The target is a GNAT family N-acetyltransferase from Streptomycetaceae.

Target sequence: MDDVMTARLVLHPISPAEAERVVAGRPGDGDRWAPGYPAEGDVSGAGRLLRACTETGDPRPFGTYEIRLREDGCAVGGVDFLGPPDEDGVVAIGYSLVPSARGRGYASEALRALLHLARELGVSRLRGDADHGNAASQRVMAAAGMRLVAEDERVKYYEISWDGPDRQEDPSEDQPEGPSEGPSEGPSEGRPLSR

Starting nanobody, numbered sequentially along the chain: QVQLQESGGGLVQAGGSLRLSCAASGSISNFDLLGWYRQAPGKQRELVAHSVTPDLNFYADSVKGRFTISRDNAKNTVYLQMNSLKPEDTAVYYCNALLFGRSISGRVYWGQGTQVTVSS

This is the structural model for those sequences.
Amino acid sequence: MDDVMTARLVLHPISPAEAERVVAGRPGDGDRWAPGYPAEGDVSGAGRLLRACTETGDPRPFGTYEIRLREDGCAVGGVDFLGPPDEDGVVAIGYSLVPSARGRGYASEALRALLHLARELGVSRLRGDADHGNAASQRVMAAAGMRLVAEDERVKYYEISWDGPDRQEDPSEDQPEGPSEGPSEGPSEGRPLSR
Amino acid sequence: QVQLQESGGGLVQAGGSLRLSCAASGSISNFDLLGWYRQAPGKQRELVAHSVTPDLNFYADSVKGRFTISRDNAKNTVYLQMNSLKPEDTAVYYCNALLFGRSISGRVYWGQGTQVTVSS
């Protein structure tokens, strides 16, 4: 399982052994965890990976990716697939950042990389959601090229599709980056794009 | 929407035992993790135990060997058996559940807490 490199980040697909350390809250000798990592969303993603390993098999590459800063290697959050594609070919996503890493454009950068990876893996449709009041996550998803497709009383739903031969080859990566580098990244606990 | 309600706290002498229960208003079988946290006065909330499956459980070093998390999915209840209690185990204990969804924003659920006081 290969790391995904971005300009400022390493998105590391966590192994079962790494997930055990996250769930236990205990870094190993090689782990570098920023203050506040792991947050509840990171623990949830690690737990989901471990449960999948016992019930259906290791879900990677459709698992949890640890967001590490390239400059110092510190884990500052996660960006996740919430499992392999469902019966309709849909994959759900989520992300979280520790407070000190927010407002720097990291969430948008990570999400764009994860969307690119999903397309390379043959995912036909990717979905995220955010509470109505979570403007930061809404902007992150929109800046990454996802579109608002529905909403209910609690959340707005965003999607991006790469269906069949008639779909566009690169529908999401052409968009210029919006004002997503401000304090608009997920301020809440948990995963503003999912869960 | 799931609600969590703890019970079983109280006052106990050092060396004693207590069993905490956490009743959920809905199914617990599809949560990412179920767990127990505790918070002593003036301290940060800290992990006590996580349960990923009935057979895969994780514990803080300070309670390992003394505390056991378990669950009964049919009753939608999570338990914490606390043995060989020490005064430093005195805290409010919180049940916690982390939910992953297929496409829904993640949810973190907390109970209201139950006081455990261990006197020496």
């Amino acid at each position: 399982m290969d790391d995904v490199m971005t300009a400022r980040l390493v998105l590391h697909p966590i192994s079962p052994a790494e997930a055990e350390r996250v769930v236990a809250g205990r870094p190993g000798d090689g782990d570098r965890w920023a203050p506040g990592y792991p947050a509840e969303g990171d623990v949830s993603g690690a737990g989901r990976l471990l449960r999948a390993c016992t019930e259906t098999g290791d879900p990677r590459p459709f698992g949890t990716y640890e967001i590490r800063l390239r400059e110092d290697g510190c884990a500052v959050g996660g960006v996740d697939f919430l499992g392999p594609p469902d019966e309709d070919g849909v994959v759900a996503i989520g992300y979280s950042l520790v407070p000190s890493a927010r407002g720097r454009g990291y969430a948008s950068e990570a999400l764009r990389a994860l969307l690119h990876l999903a397309r390379e893996l043959g995912v036909s449709r990717l979905r995220g959601d955010a509470d109505h009041g979570n403007a930061a996550s809404q902007r992150v998803m929109a800046a990454a090229g996802m579109r608002l497709v529905a909403e209910d009383e609690r959340v707005k739903y965003y999607e991006i599709s790469w269906d069949g031969p008639d779909r566009q080859e690169d529908p999401s990566e052409d968009q210029p980056e919006g004002p997503s580098e401000g304090p608009s990244e997920g301020p809440s606990e948990g995963r503003p794009l999912s869960r | 929407q799931v609600q969590l309600q703890e019970s079983g706290g109280g006052l106990v002498q050092a060396g004693g035992s207590l069993r905490l229960s956490c009743a959920a208003s809905g199914s617990i079988s599809n949560f990412d993790l179920l767990g127990w946290y505790r918070q002593a006065p003036g301290k940060q909330r800290e992990l006590v135990a996580h349960s990923v499956t009935p057979d895969l459980n994780f514990y803080a070093d300070s309670v390992k060997g003394r505390f056991t998390i378990s669950r009964d999915n049919a009753k939608n209840t999570v338990y914490l058996q606390m043995n060989s209690l020490k005064p430093e185990d005195t805290a409010v204990y919180y049940c916690n559940a982390l939910l992953f969804g297929r496409s829904i924003s993640g949810r973190v659920y907390w109970g209201q807490g139950t006081q455990v006081t261990v006197s020496s």

All structures and binding outcomes described here come from computation, and none has been measured.

The first variant combines V52R and F58K in CDR2 with L99S in CDR3. In the starting design, which serves as the template, V52 rests against target G47, L50 and R51, F58 covers target E20, V23, A24 and L50, and L99 has no consistent partner. The variant is much less likely to bind, by the model, and is discarded. It cannot be placed reliably on the target. Putting positive charges on a largely nonpolar patch near target R51 is a plausible cause, though the three changes cannot be separated.

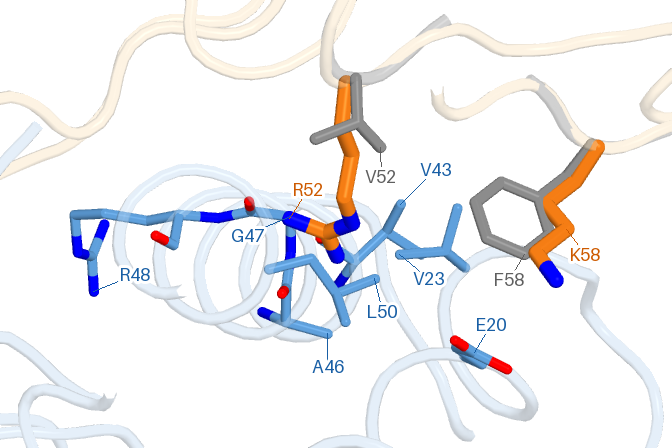
V52R and F58K laid onto the template's pose near target V23, G47 and L50, with old side chains gray, new ones orange and target residues blue. Throughout, dashed lines are the polar contacts of just the one model drawn; some don't hold up in repeat predictions, and the text doesn't count them.

F100Y and S105D both alter CDR3, where F100 only grazes target S44 and R48, and S105 hydrogen-bonds to target D129. Predicted affinity is essentially unchanged, and the template stays. Y100 lies against target E40, G41 and S44, while D105 hydrogen-bonds to target N134 and the backbone of D131. Repulsion between D105 and that target aspartate may offset the added contacts.

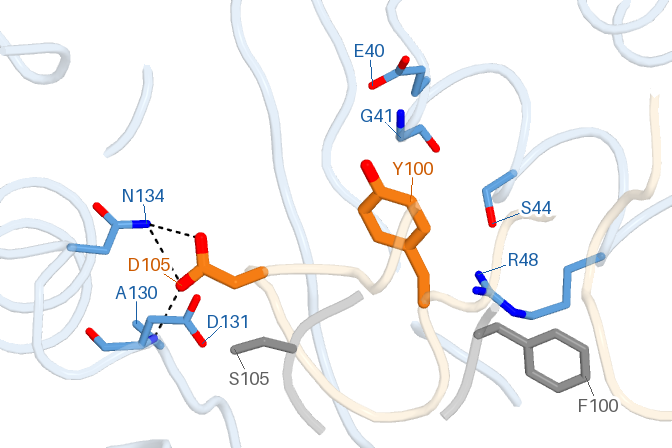
S105D and F100Y with target E40, G41, S44, D131 and N134.

S105E replaces the same serine, the partner of target D129, with a longer acid. The modelled interaction gets weaker, so serine is kept. E105 also bonds to target N134 and the D131 backbone, again bringing like charges together. Since aspartate was tolerated alongside F100Y, charge alone is an incomplete explanation, and the extra length may matter.

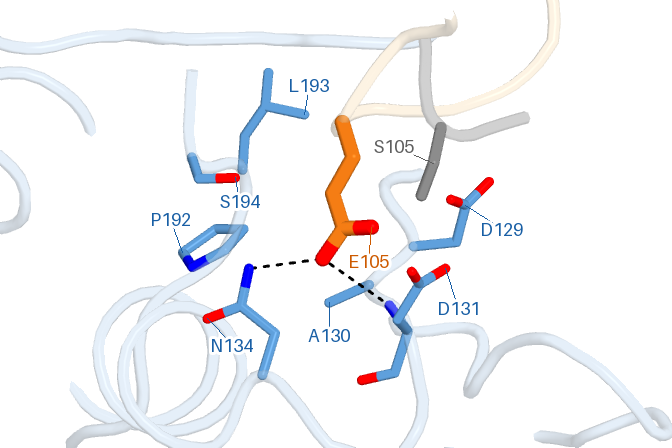
S105E with target D129, D131 and N134.

S103R lengthens a CDR3 residue that makes only marginal contact with target D129. The calculation shows no real preference, and the change is not adopted. R103 forms a salt bridge with target D129 and touches L82, but an exposed ion pair may do little more than repay the cost of displacing water.

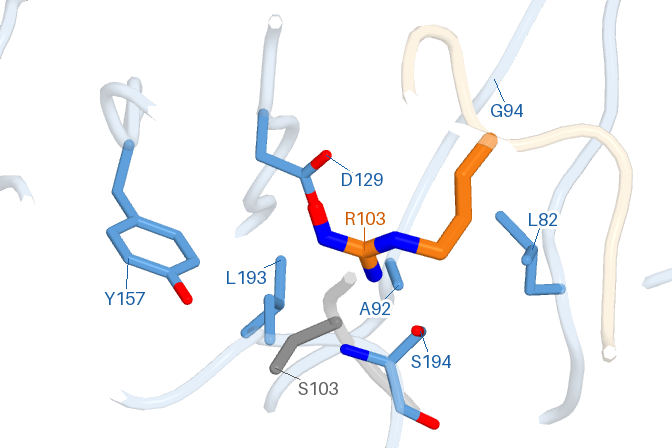
S103R with target L82 and D129, the old binder laid onto the new pose.

F100Y is next made alone, adding a hydroxyl to the ring at the edge of target S44 and R48. Predicted affinity holds level, and phenylalanine remains. Y100 settles against target G41 and S44 without a hydrogen bond, so the hydroxyl appears to add little.

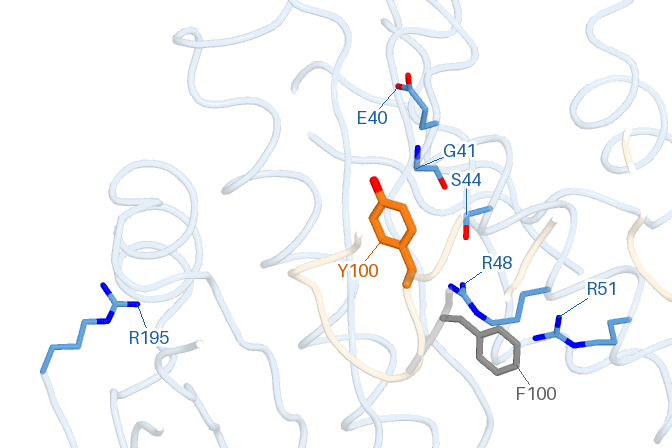
F100Y with target G41, S44 and R48.

G106Y places a large ring at a CDR3 position with no lasting target contact. This variant is disfavored by the calculation and set aside. Y106 reaches target G41, but the pose moves and binder I104 and S105 lose their backbone hydrogen bonds to target D129. The ring may be too bulky to fit without displacing the loop.

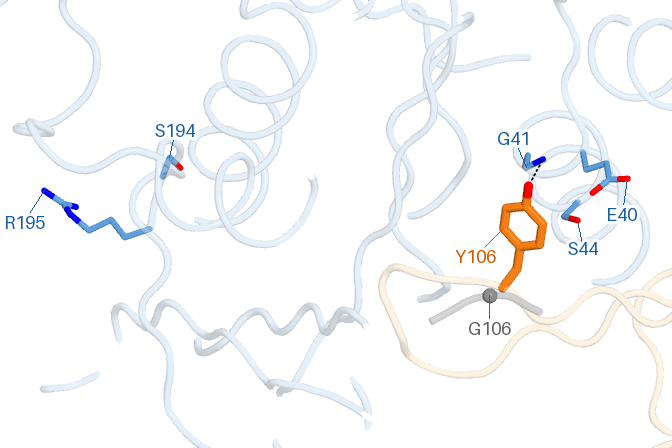
G106Y with target E40, G41 and S44.

L33V and I104Y are made together. In CDR1, L33 contacts target V23, V43, S44 and G47, while in CDR3 the backbone of I104 bonds to target D129. The pair is predicted to stabilize the complex, and the variant becomes the template. V33 retains only the contact with target V43, and Y104 lies on the strand residues I93, Y95 and D129. Either an easier fit at 33 or more buried surface at 104 could be responsible.

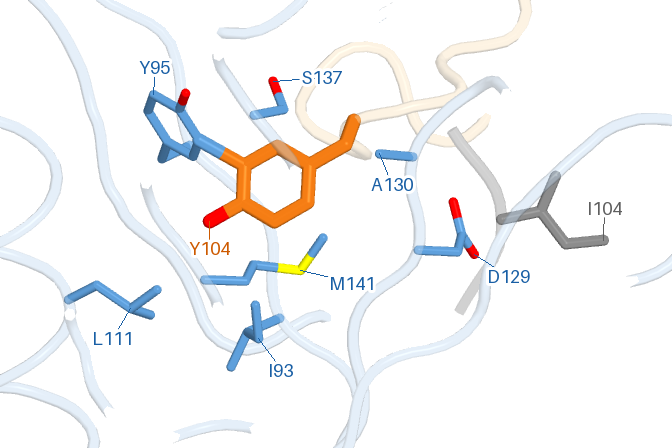
I104Y with target I93, Y95 and D129, the old binder laid onto the new pose.

V33N swaps the valine resting on target V43 for a polar residue of similar size. Predicted affinity decreases sharply, and valine stays. N33 merely brushes target V23, V43, S44 and G47. An amide in this mostly nonpolar spot probably gives up water without finding a hydrogen-bond partner.

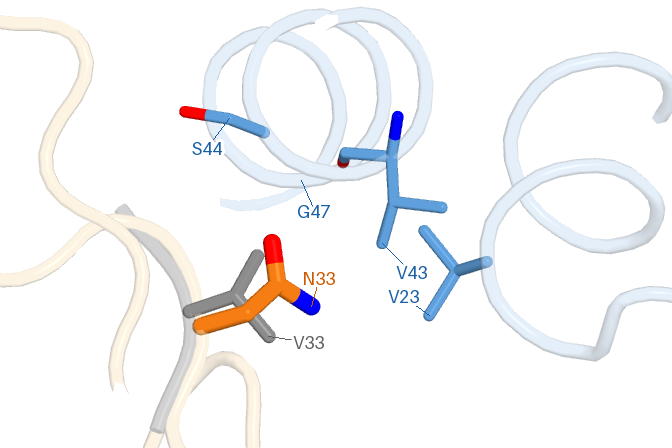
V33N with target V23, V43, S44 and G47.

G101K and Y104D introduce two charges into CDR3, replacing a glycine with no regular partner and the tyrosine on target I93, Y95 and D129. The variant is about as likely to bind, by the model, and the template is retained. The pose shifts, D104 leaves the target and K101 scarcely reaches target R48 and L82, although the binder's F100 backbone gains a hydrogen bond to R48. These contacts do not explain why losing the ring is tolerated.

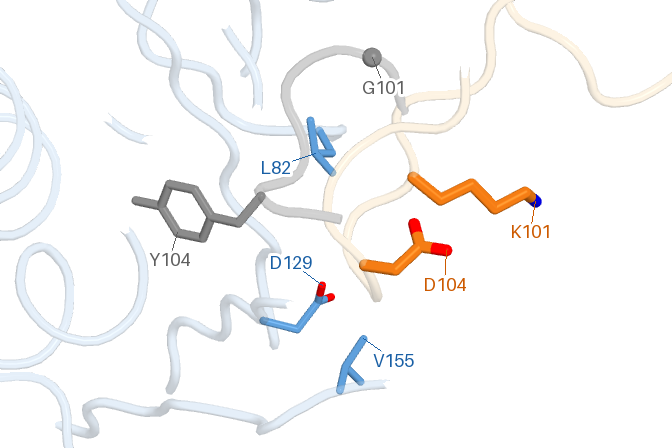
Y104D and G101K with target L82, D129 and V155, the old binder laid onto the new pose.

L99G, S103R and Y104I rework CDR3. Beforehand, L99 has no steady partner, S103 hydrogen-bonds to target D129, and Y104 lies on target I93, Y95 and D129. The modelled interaction gets stronger, and all three changes enter the template. R103 forms a salt bridge with target D129, while I104 fits among target Y95, D129, A130, S137 and M141. G99 hardly meets the target, but its flexibility may let the loop seat more closely. No single change can take the credit.

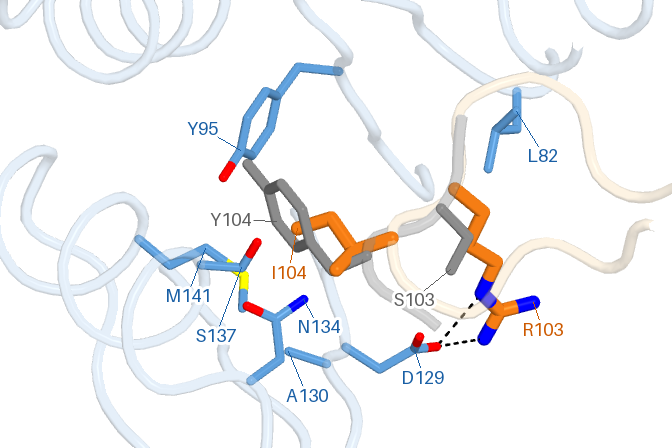
Y104I and S103R with target L82, Y95, D129, S137 and M141.

F58G removes the CDR2 ring that covers target E20, V23, A24 and L50. This is predicted to destabilize the complex, so F58 is kept. Glycine makes no lasting contact, and binder H50 loses its hydrogen bond to the target V23 backbone. The ring probably both buries nonpolar surface and supports its neighbor.

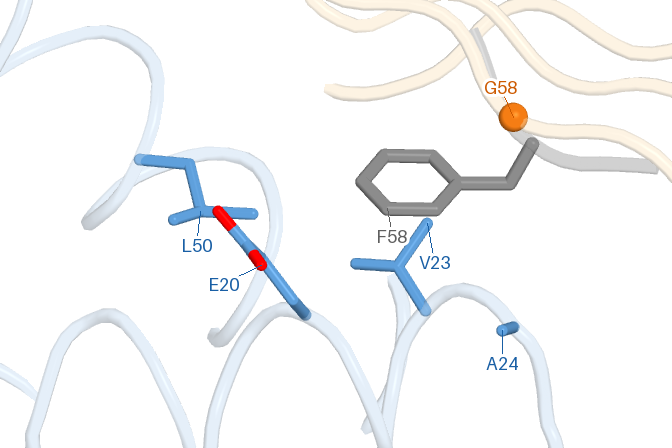
F58G with target E20, V23, A24 and L50.

F31D is paired with R102H. In CDR1, F31 bonds through its backbone to target R51. In this template, R102 of CDR3 forms salt bridges with target D42 and D80 and hydrogen bonds with T64, Y95 and S96. The calculation strongly disfavors the variant, which is dropped. D31 keeps the backbone bond, but H102 loses its whole network, the pose moves, and binder D32 leaves target S44. A shorter, mostly neutral histidine probably cannot serve that acidic site, although F31D may also contribute.

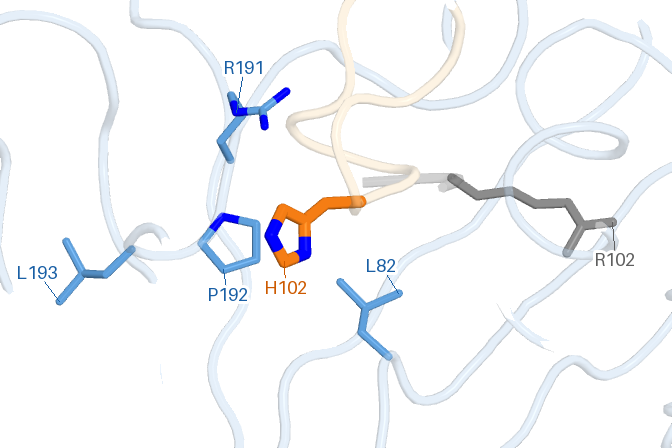
R102H with target L82 and L193, the old binder laid onto the new pose.

G106V gives a small branched side chain to the CDR3 glycine that still lacks a steady partner. Predicted affinity increases, and this variant becomes the template. V106 sits against target E40 and G41. The pose adjusts so that binder F100 meets target G41, S44 and L82, while binder R102 withdraws from G41 and D42. Valine seems to fill a space that suited tyrosine poorly in the starting design, and it may also stiffen the loop.

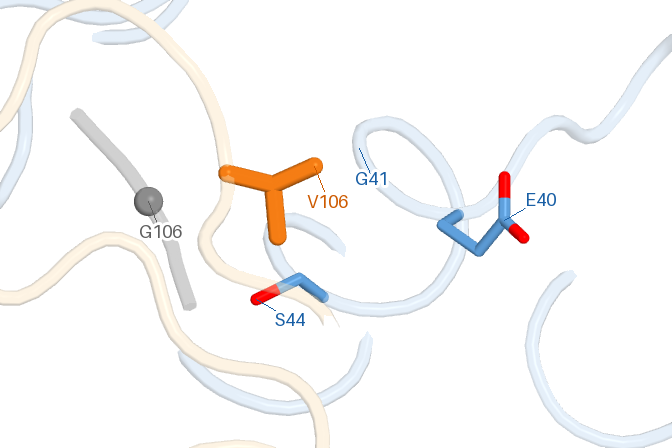
G106V with target E40, G41 and S44.

N30F and I104R follow. N30 in CDR1 is at the fringe of target R51, whereas I104 now nestles among target I93, G94, Y95, D129, A130, S137 and M141, pairing its backbone with Y95 and D129. The variant is less likely to bind, by the model, and is not kept. F30 remains peripheral, R104 ends up near the like-charged target R154, and the shifted pose strips contacts from binder F100. Leaving the pocket is the likelier cause, although aspartate at 104 was tolerated in an earlier template.

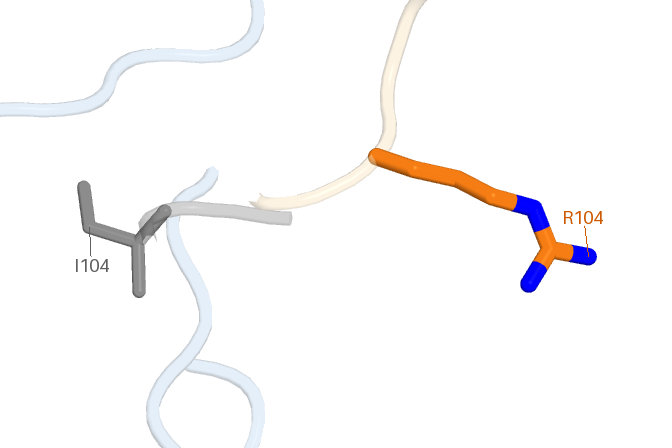
I104R, with the old binder laid onto the new pose and no target residue near enough to draw.

R103S restores serine where arginine touches target D129 and forms a salt bridge with D131. The modelled interaction is about as strong as before, and R103 stays. The S103 backbone bonds to target D129, and binder R107 takes over the salt bridge. As in the starting design, arginine at 103 appears dispensable.

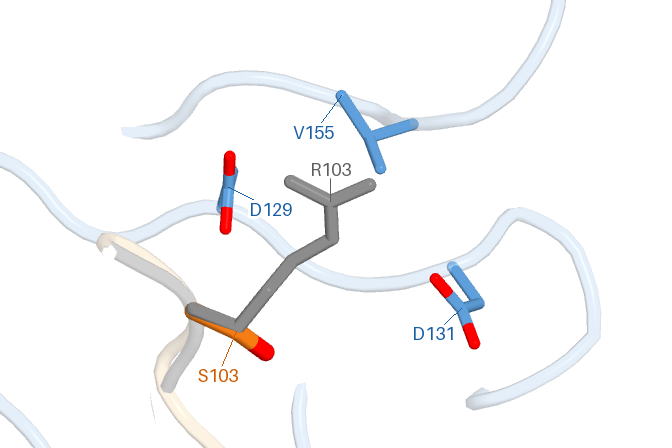
R103S with target D129, D131 and V155.

F31Y and V106L each enlarge a residue slightly, the first bonded by its backbone to target R51 and the second resting on target E40 and G41. Together they are predicted to destabilize the complex greatly, and neither is adopted. Both positions keep their partners, but the pose shifts and binder F100 loses target G41, S44 and G94. Leucine may crowd the loop, as tyrosine seemed to at 106, but an effect of F31Y cannot be excluded.

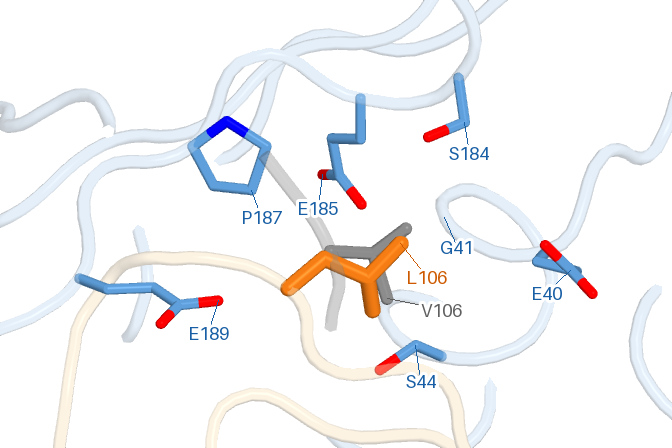
V106L with target E40, G41 and S44.

F58Y and G99T alter the ring on target E20, V23, A24 and L50 and the glycine that skims target S44. The calculation rates the variant level with the template, which stands. Y58 gains a hydrogen bond to target E20 but loses L50, perhaps an even trade. T99 stays marginal, suggesting that glycine is not essential there.

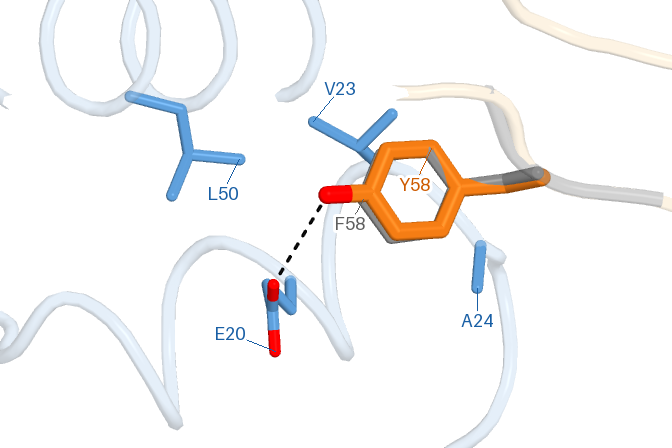
F58Y with target E20, V23, A24 and L50.

S105P replaces a serine that now hydrogen-bonds to target N134 and S137. Predicted affinity decreases, and serine is retained. P105 only lightly meets target D131 and N134, and binder F100 loses target G41, S44 and L82. Proline cannot donate a hydrogen bond, and its rigid backbone probably distorts the loop.

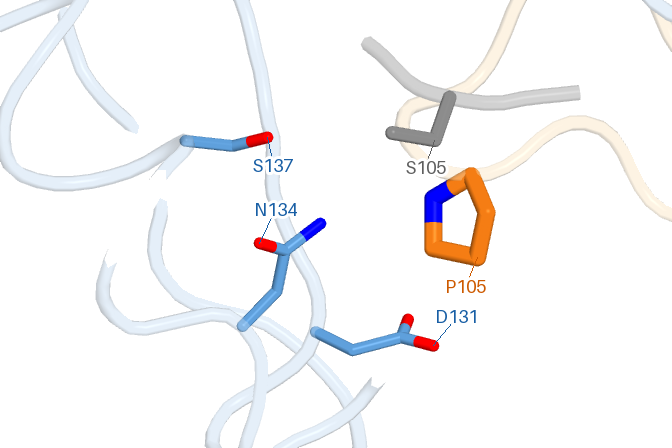
S105P with target D131, N134 and S137.

The best design overall is the template established by G106V. It differs from the start by L33V, L99G, S103R and G106V, and is much more likely to bind, by the model.

Final sequence: QVQLQESGGGLVQAGGSLRLSCAASGSISNFDVLGWYRQAPGKQRELVAHSVTPDLNFYADSVKGRFTISRDNAKNTVYLQMNSLKPEDTAVYYCNALGFGRRISVRVYWGQGTQVTVSS

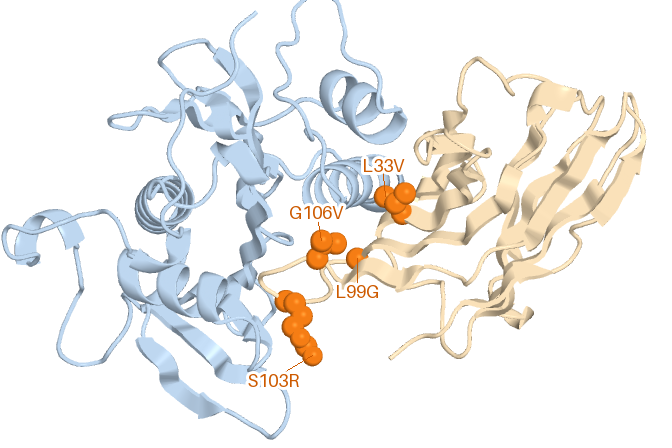
The final complex, with the target pale blue, the binder pale orange and side chains that differ from the start as orange spheres.

On the target's helices, the predictions favor nonpolar side chains of fitting size: valine at binder 33 against target V43, an aromatic ring at 58 over V23 and A24, and valine at 106 against E40 and G41, with F100 alongside. Binder V52 on target L50 and the salt bridges from binder D32 to target R48 and R51 complete this face, although neither residue is tested alone. On the target's strands, the favored arrangement has isoleucine at binder 104 between Y95 and M141, followed by a small hydrogen-bonding residue at 105. Positions 99 and 103 appear more permissive.

The predictions argue against asparagine at 33, loss of the ring at 58, glutamate or proline at 105, and side chains larger than valine at 106. Positive charges at 52, 58 or 104, histidine at 102 and substitutions at 31 also warrant caution, though each occurs only in combination with other changes.